Designing a minibinder against a STAS/SEC14 domain-containing protein

The target was a STAS/SEC14 domain-containing protein from Flavobacteriaceae.

Target sequence: MLSSFSFADDTVGFLIEGKFDDSLVENLTKRISEKLEHFDRINLYLEDSNIEDFSILALIKEIIFKMEHSKRFYKIALVSDRKWVQLCGKIEGIIMDAEIKNFDSEDRMDAIAWIAQKK

Starting minibinder sequence: EEEEEEEEEEESSEEDEEFFLMLFLRIEEVKRTGRDEEEIEELMLEFIEELKRFKRRGGSRRGILRFLKRQLRRLERDFEEENEEFEREFLQ

The two are predicted to dock like this:
């Protein structure tokens, strides 16, 4: 399940729960692409609200999408208490130009503040 | 101090690609058997170290993107083959 919100015009946030599969990634990338129709670059907030399972195919597809649009992101915040999600952030940090930071769930307000800082 | 020979090779080697394919398949196997998340984390750390080596050898973002797209296609074929084998065995 994918819930979205925005706390600034050039920012989009997502709460992710359930299965991180092809269907979720298609929905996620579609919504990001829609935001990119109105802004040259955006910030992303991605929160693991309760991911129960994941597909390695879906993870790779999401990474590919981000790399294909690498110049279209300023900051990406990943919010999760789970180490495998935090490792995804490290992988993305190696391969993308955008600033990518991991935050524990108790620090989600710090993640929002960090994204809101001027670039 | 360092050899300045500009390395022209930006693409991954066949050995690198086989290593990563095995790593991704191993992650899915660990998930399927219900094993410890710590093993998945260790496999992802290995992936991270290999990515760092690739970038140090002059790997470009475009090169990494081509690599990931190739791995995605290989993984899709492997999962499709596993599903067909599972269906054959399960239906018998």
């Amino acid at each position: 399940m994918l819930s979205s919100f925005s706390f600034a015009d050039d920012t989009v946030g997502f709460l992710i729960e359930g299965k991180f599969d092809d269907s979720l990634v298609e929905n996620l990338t579609k919504r990001i692409s829609e935001k990119l129709e109105h802004f040259d670059r955006i910030n992303l907030y991605l929160e693991d609200s309760n991911i129960e399972d994941f597909s390695i195919l879906a993870l790779i597809k999401e990474i590919i999408f981000k790399m294909e649009h690498s110049k279209r992101f300023y900051k990406i915040a990943l919010v999760s208490d789970r180490k495998w999600v935090q490792l995804c952030g490290k992988i993305e940090g190696i391969i993308m130009d955008a600033e990518i930071k991991n935050f524990d769930s108790e620090d989600r307000m710090d993640a929002i503040a960090w994204i809101a800082q001027k670039k | 101090e360092e050899e300045e020979e500009e390395e022209e090779e930006e693409e991954s080697s066949e050995e690198d690609e086989e290593f990563f394919l095995m790593l991704f398949l191993r992650i899915e196997e660990v998930k399927r058997t219900g094993r410890d998340e710590e093993e998945i984390e260790e496999l992802m750390l290995e992936f991270i170290e290999e990515l760092k080596r690739f970038k140090r050898r002059g790997g470009s973002r475009r090169g990494i993107l081509r690599f990931l797209k190739r791995q995605l296609r290989r993984l899709e074929r492997d999962f499709e083959e596993e599903n067909e084998e599972f269906e054959r065995e399960f239906l018998q």

Every structure and every effect on binding described here was inferred by computation, and none was observed in an experiment.

Round one made three swaps in the starting binder: p.Glu28Met, p.Glu37Lys and p.Leu68Lys. Glu28 had hydrogen-bonded to the backbone of the target's Ile56, Glu37 had grazed its Arg82 and Trp84, and Leu68 had rested on its Ile64. The variant was predicted to bind far worse, and the starting design remained the baseline. No reliable complex emerged, but putting one lysine against a hydrophobic surface and another near an arginine may have been costly.

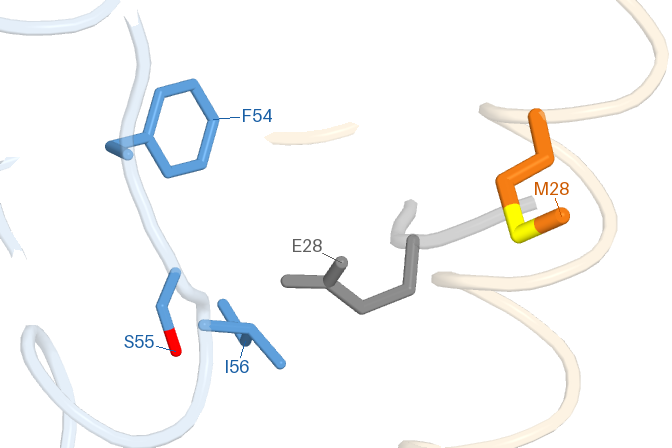
The p.Glu28Met variant is laid onto the earlier pose near target Phe54, Ser55 and Ile56, with the old side chain gray, the new one orange and the target's residues blue. The close-ups each come from a single predicted structure, whose polar contacts are dashed; the text goes by what most predictions agree on, which may be fewer bonds.

Round two combined p.Glu41Arg, p.Arg61Lys and p.Glu76Met. Glu41 had lain against the target's Lys83 and Leu87, while Arg61 and Glu76 had formed salt bridges with its Asp97 and Lys61, respectively. This design ranked much lower. The model could not place it with confidence, though repulsion between the new Arg41 and the target's Lys83 was one plausible cause.

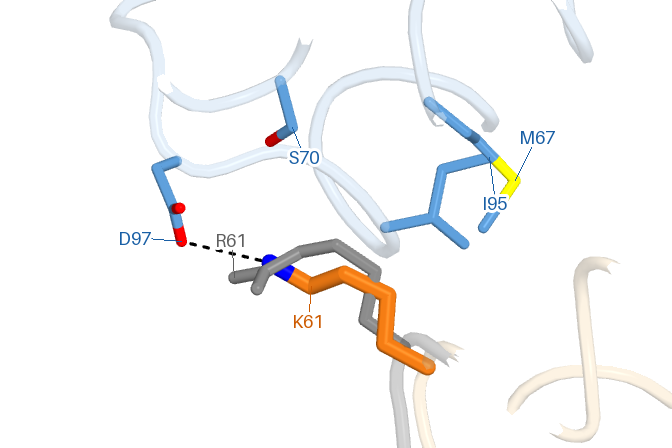
The p.Arg61Lys swap is shown with target Met67, Ser70, Ile95 and Asp97.

In round three, p.Leu45Trp and p.Leu68Val replaced leucines that had touched the target's Leu87 and Ile64, respectively. The modelled interaction got weaker. Both contacts survived, and Trp45 also reached the target's Lys90, so the contacts alone did not explain the drop. The shorter valine may have filled its space less well.

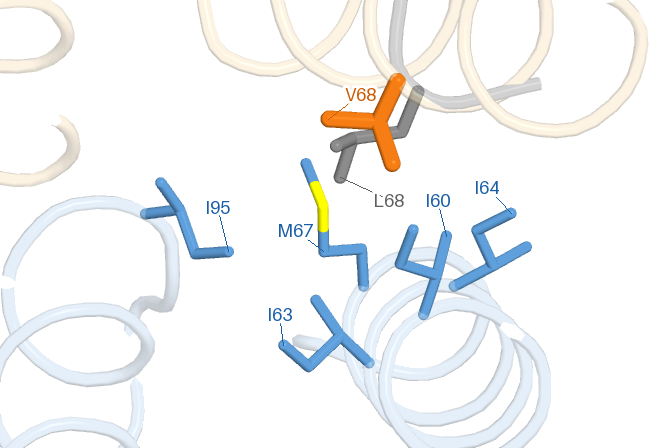
The p.Leu68Val swap is shown with target Ile60, Ile63, Ile64, Met67 and Ile95.

Round four brought p.Glu28Asp, p.Glu41Leu and p.Leu51Met. In the second helix, Leu51 had sat against the target's Ile95, and the glutamates had met its Ile56 and its Lys83 and Leu87. The result was expected to be a weaker binder. Asp28 lost the backbone hydrogen bond, Met51 kept its partner, and Leu41 added a contact with the target's Trp84. Removing an acid beside the target's Lys83, or making position 51 more flexible, could have outweighed that gain.

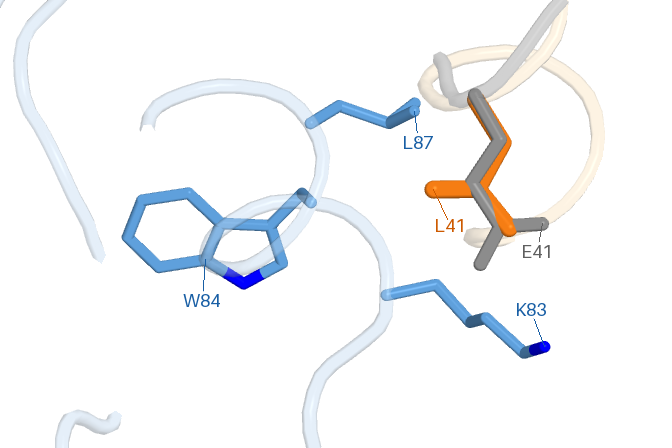
The p.Glu41Leu swap is shown with target Lys83, Trp84 and Leu87.

Round five introduced p.Leu51Pro and p.Leu75Pro, in the second and third helices, where the leucines had contacted the target's Ile95 and Leu57. The pair was predicted to impair binding severely, and no trustworthy pose was found. Proline cannot donate the backbone hydrogen bond that a helix needs, so the swaps probably distorted the binder itself.

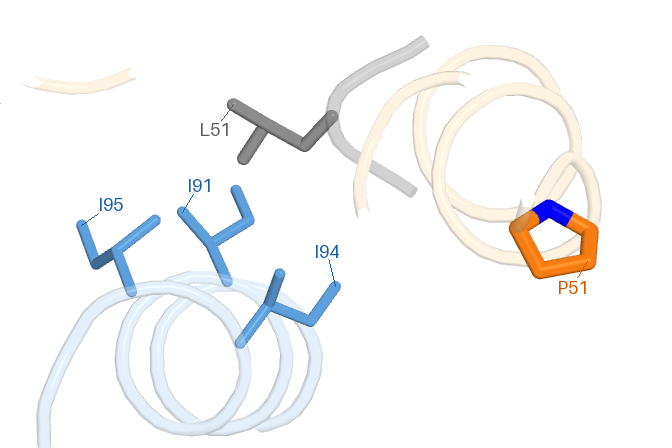
The p.Leu51Pro variant is laid onto the earlier pose beside target Ile91, Ile94 and Ile95.

Round six tried p.Glu28Ile, p.Ile48Tyr and p.Phe79Leu. Glu28 had bonded to the target's Ile56, Ile48 had covered its Leu87 and Ile91, and Phe79 had touched its Ile56 and Leu57. The ranking hardly moved, so the baseline stayed. Tyr48 shifted toward the target's Lys90 and Ile94, and the binder's Glu37 gained a hydrogen bond to target Trp84. Ile28 gave up the backbone bond and Leu79 kept only Leu57, so gains and losses may have cancelled.

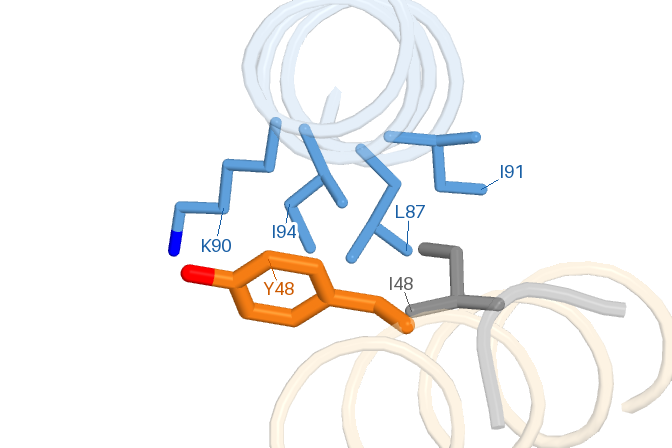
The p.Ile48Tyr swap is shown with target Leu87, Lys90, Ile91 and Ile94.

For round seven, the swaps were p.Glu41Thr, p.Phe47Tyr and p.Lys52Gln, all in the second helix. The old residues had met the target's Lys83 and Leu87, its Ile91 and its Ile94, respectively. The design was predicted to bind worse. Tyr47 and Gln52 held their contacts, but Thr41 no longer reached Lys83. Losing that acid, or bringing a hydroxyl near the nonpolar Ile91, might have been responsible.

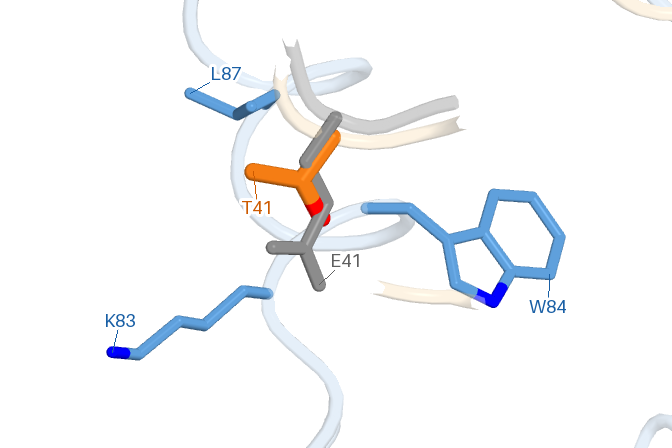
The p.Glu41Thr swap is shown with target Lys83, Trp84 and Leu87.

Round eight paired p.Glu28Arg with p.Leu51Met, again changing the partners of the target's Ile56 and Ile95. It ranked lower than the baseline. Arg28 made no backbone bond and only brushed Ile56, and the binder's Ile27 lost the target's Phe54, although Met51 spread onto its Ile91. Methionine had now appeared here in two lower-ranked designs, which cast suspicion on it without isolating its effect.

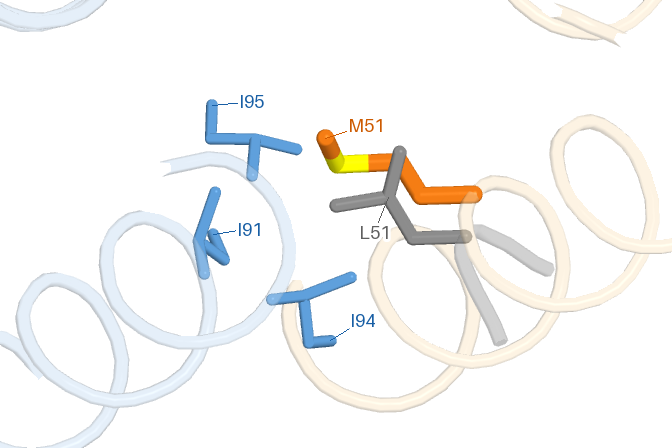
The p.Leu51Met swap is shown with target Ile91, Ile94 and Ile95.

Round nine joined p.Phe47Leu to p.Glu76Tyr. Phe47 had leaned on the target's Ile91, and Glu76 had touched its Leu57 and paired with its Lys61. Predicted binding was essentially unchanged, and neither swap was kept. Leu47 scarcely reached Ile91, while Tyr76 retained Leu57 without the salt bridge. Neither the ring at 47 nor the charge at 76 appeared essential.

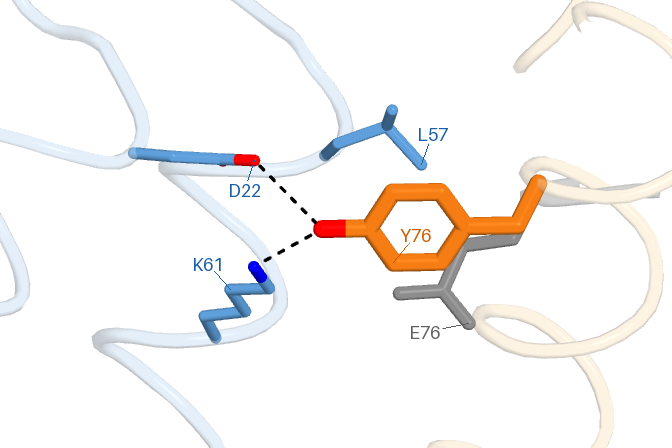
The p.Glu76Tyr swap is shown with target Asp22, Leu57 and Lys61.

Round ten consisted of p.Lys31Arg and p.Met44Phe. In the first helix, Lys31 had made a salt bridge with the target's Asp53 and a hydrogen bond to the backbone of its Phe54. Met44 had nestled among the target's Trp84, Leu87 and Cys88. The swaps were predicted to improve binding, and both entered the baseline. Arg31 preserved the polar links and lay closer against Asp53, while Phe44 extended to the target's Leu59 and Ile91. The ring probably filled a hydrophobic pocket more completely, though the arginine could share the credit.

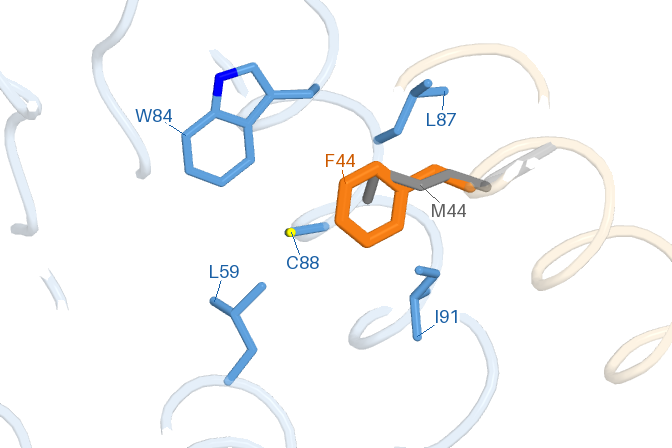
The p.Met44Phe swap is shown with target Leu59, Trp84, Leu87, Cys88 and Ile91.

Round eleven applied p.Glu37Ala and p.Lys69Arg to this new baseline, in which Glu37 had paired with the target's Arg82 and Lys69 with its Glu68. The variant ranked about level and was not adopted. Ala37 had no lasting contact, whereas Arg69 maintained its salt bridge. The link to Arg82 seemed dispensable, perhaps because exposed charges must compete with water.

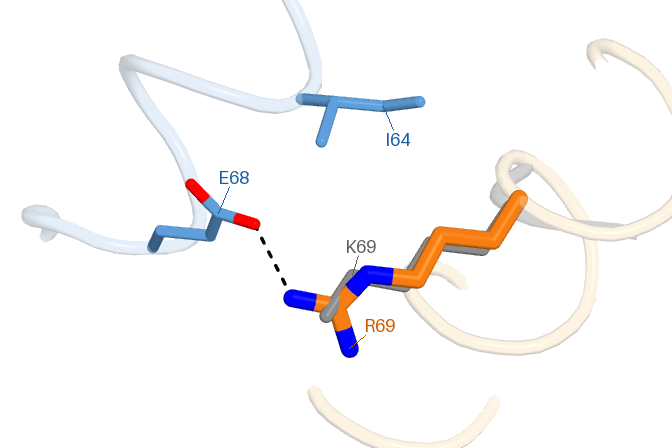
The p.Lys69Arg swap is shown with target Ile64 and Glu68.

In round twelve came p.Ile27Met and p.Leu72Trp. Ile27 had touched the target's Phe54 and Ile56, and Leu72 had lain along its Leu57, Lys61 and Ile64. The modelled interaction got much weaker. Trp72 added the target's Ile60, but Met27 lost Phe54, the binder's Phe24 and Glu28 lost links to Ile56, and its Phe44 left the target's Leu59. The bulky tryptophan may have pried the surfaces apart, or the methionine may have unsettled the first helix.

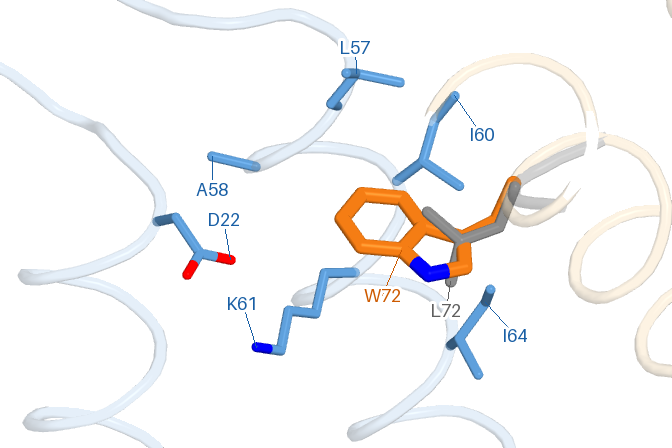
The p.Leu72Trp swap is shown with target Leu57, Ile60, Lys61 and Ile64.

Round thirteen combined p.Glu28Lys, p.Phe44Tyr and p.Leu51Val. Glu28 had bonded to the target's Ile56, Phe44 had occupied the pocket by its Leu59 and Trp84, and Leu51 now touched both its Ile91 and Ile95. This was expected to be a far weaker binder. With no dependable pose, the cause stayed uncertain, but a hydroxyl in a nonpolar pocket and a shortened side chain at 51 were both candidates.

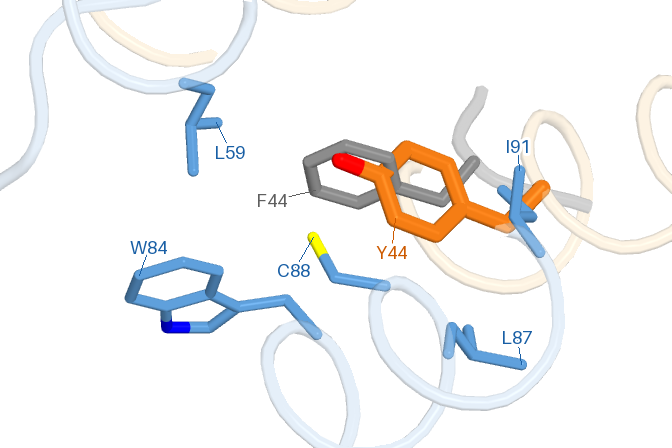
The p.Phe44Tyr swap is shown with target Leu59, Trp84, Leu87, Cys88 and Ile91.

Round fourteen shortened two side chains through p.Glu28Asp and p.Ile64Val. The binder's Ile64 had contacted the target's Met67 and Ile95, and Glu28 its Ile56. The prediction showed no real difference, and the baseline stood. Val64 kept only Met67, and Asp28 again lacked the backbone bond. That bond therefore looked optional, which shifted suspicion for round four toward positions 41 and 51.

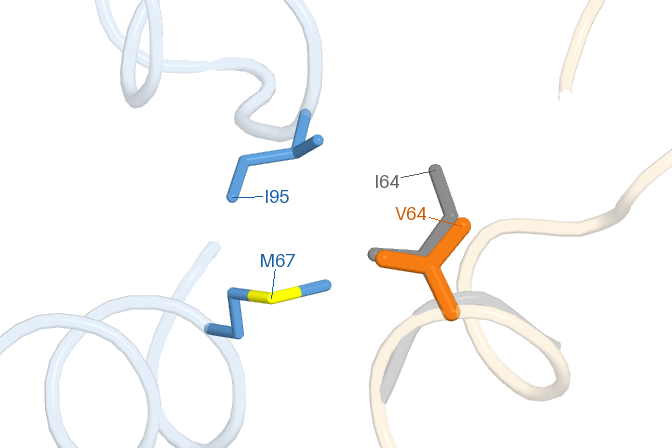
The p.Ile64Val swap is shown with target Met67 and Ile95.

Round fifteen tested p.Leu51Ile and p.Glu76Phe, where Leu51 had met the target's Ile91 and Ile95, and Glu76 its Leu57 and Lys61. The design was predicted to bind worse. Phe76 kept Leu57 without the salt bridge, and Ile51 only skimmed the target's Ile91, Ile94 and Ile95. Since an aromatic ring at 76 had been tolerated in round nine, the likelier problem was isoleucine, which branches nearer the backbone than leucine does.

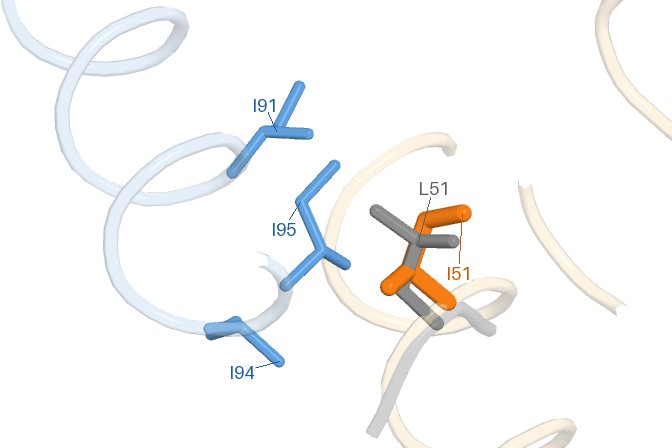
The p.Leu51Ile swap is shown with target Ile91, Ile94 and Ile95.

Round sixteen made p.Glu41Tyr and p.Leu51Ser, replacing the acid beside the target's Lys83 and Leu87 and the leucine against its Ile91 and Ile95. The variant ranked far lower. Tyr41 kept both neighbors, though without the negative charge, while Ser51 had no stable contact. A small polar residue probably left the target's isoleucines poorly covered.

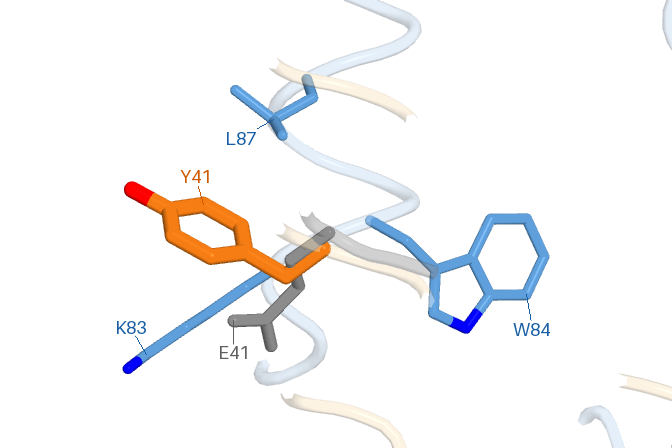
The p.Glu41Tyr swap is shown with target Lys83, Trp84 and Leu87.

Round seventeen brought together p.Glu41Asp, p.Ile64Phe and p.Leu72Tyr. Glu41 had touched the target's Lys83 and Leu87, Ile64 its Met67 and Ile95, and Leu72 its Leu57, Lys61 and Ile64. The modelled interaction got stronger, and all three swaps joined the baseline. Asp41 stayed by Lys83 and hydrogen-bonded to the backbone of target Trp84. Phe64 kept the same partners and Tyr72 added the target's Ile60, although the binder's Glu76 lost its salt bridge. A short, well-placed acid and fuller aromatic packing could each have helped. Trp72 had reached the same residues in round twelve, so touching Ile60 was no guarantee of a gain.

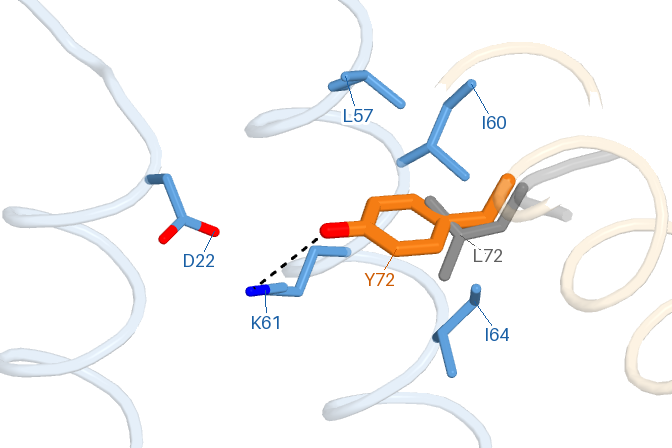
The p.Leu72Tyr swap is shown with target Leu57, Ile60, Lys61 and Ile64.

Round eighteen involved p.Ile48Leu and p.Gln71Ile. Ile48 had rested on the target's Leu87, Lys90 and Ile91, while Gln71 had made no consistent contact. The variant was expected to be a stronger binder, and it became the baseline. Leu48 kept only Lys90 and Ile91, and Ile71 stayed clear of the target, so the contacts offered no explanation. Leucine's greater preference for helices, or better packing within the binder, may have contributed.

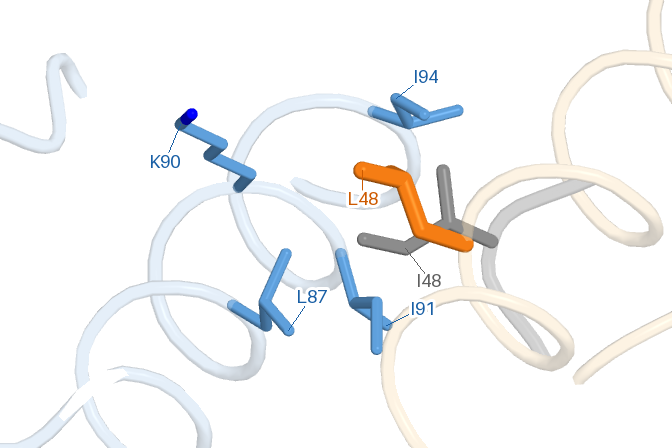
The p.Ile48Leu swap is shown with target Leu87, Lys90, Ile91 and Ile94.

Round nineteen paired p.Phe47Leu with p.Arg61Thr. Phe47 had touched the target's Ile91, and Arg61 had lain on its Ile95, bonded to the backbone of its Met96 and paired with its Asp97. Predicted binding stayed about the same, and the baseline was retained. Leu47 still met Ile91, while Thr61 kept only Ile95. Once again, polar links appeared to be replaceable.

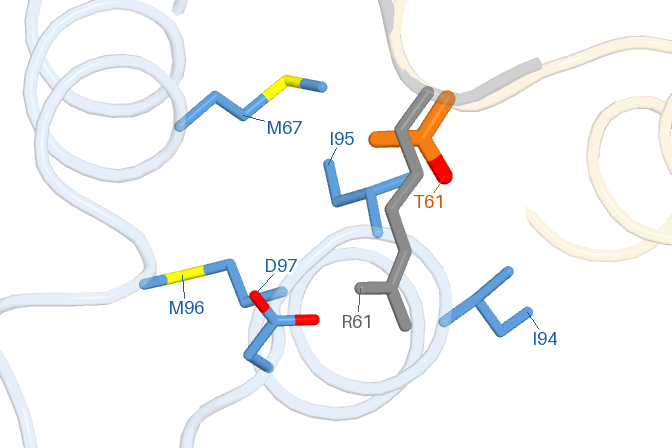
The p.Arg61Thr swap is shown with target Ile95, Met96 and Asp97.

The best design overall was the one from round eighteen, carrying p.Lys31Arg, p.Glu41Asp, p.Met44Phe, p.Ile48Leu, p.Ile64Phe, p.Gln71Ile and p.Leu72Tyr. It was predicted to bind far better than the starting design, with a confidently modelled interface.

Final sequence: EEEEEEEEEEESSEEDEEFFLMLFLRIEEVRRTGRDEEEIDELFLEFLEELKRFKRRGGSRRGFLRFLKRIYRRLERDFEEENEEFEREFLQ

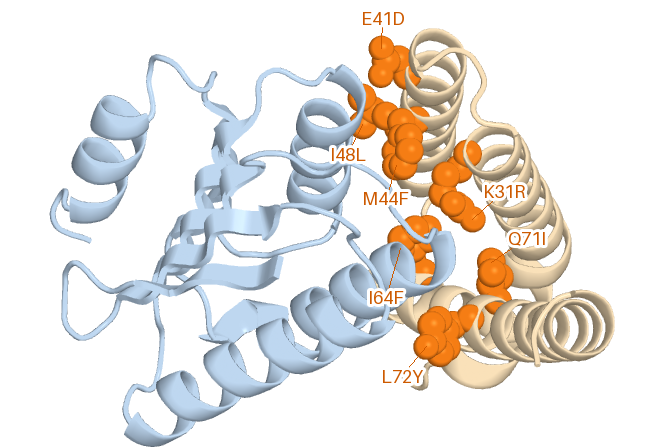
The whole final complex is shown with the target pale blue, the binder pale orange and the side chains that differ from the start as orange spheres.

Taken together, the predictions favored well-fitted hydrophobic side chains over the target's two helical stretches, from Ile56 to Met67 and from Trp84 to Ile95. On the binder's second helix, that meant phenylalanine at 44, in the pocket by target Leu59 and Trp84, and leucines at 48 and 51 over target Ile91. Every design that replaced Leu51 ranked lower. On the third helix, they favored Phe64 against target Met67 and Ile95, with Leu68 and Tyr72 against target Ile64. On the first, Phe24 and Ile27 covered target Ile56.

Among the binder's polar residues, the predictions favored an acid at 41, beside target Lys83, and arginine at 31, beside target Asp53. The salt bridges from binder positions 37, 61 and 76, and the backbone bond from 28, could be lost at little predicted cost. They argued against helix prolines, positive charges at 28, 41 or 68, polar groups at 44 or 51, and tryptophan at 72. Because swaps always came in groups, each of these preferences remained an inference.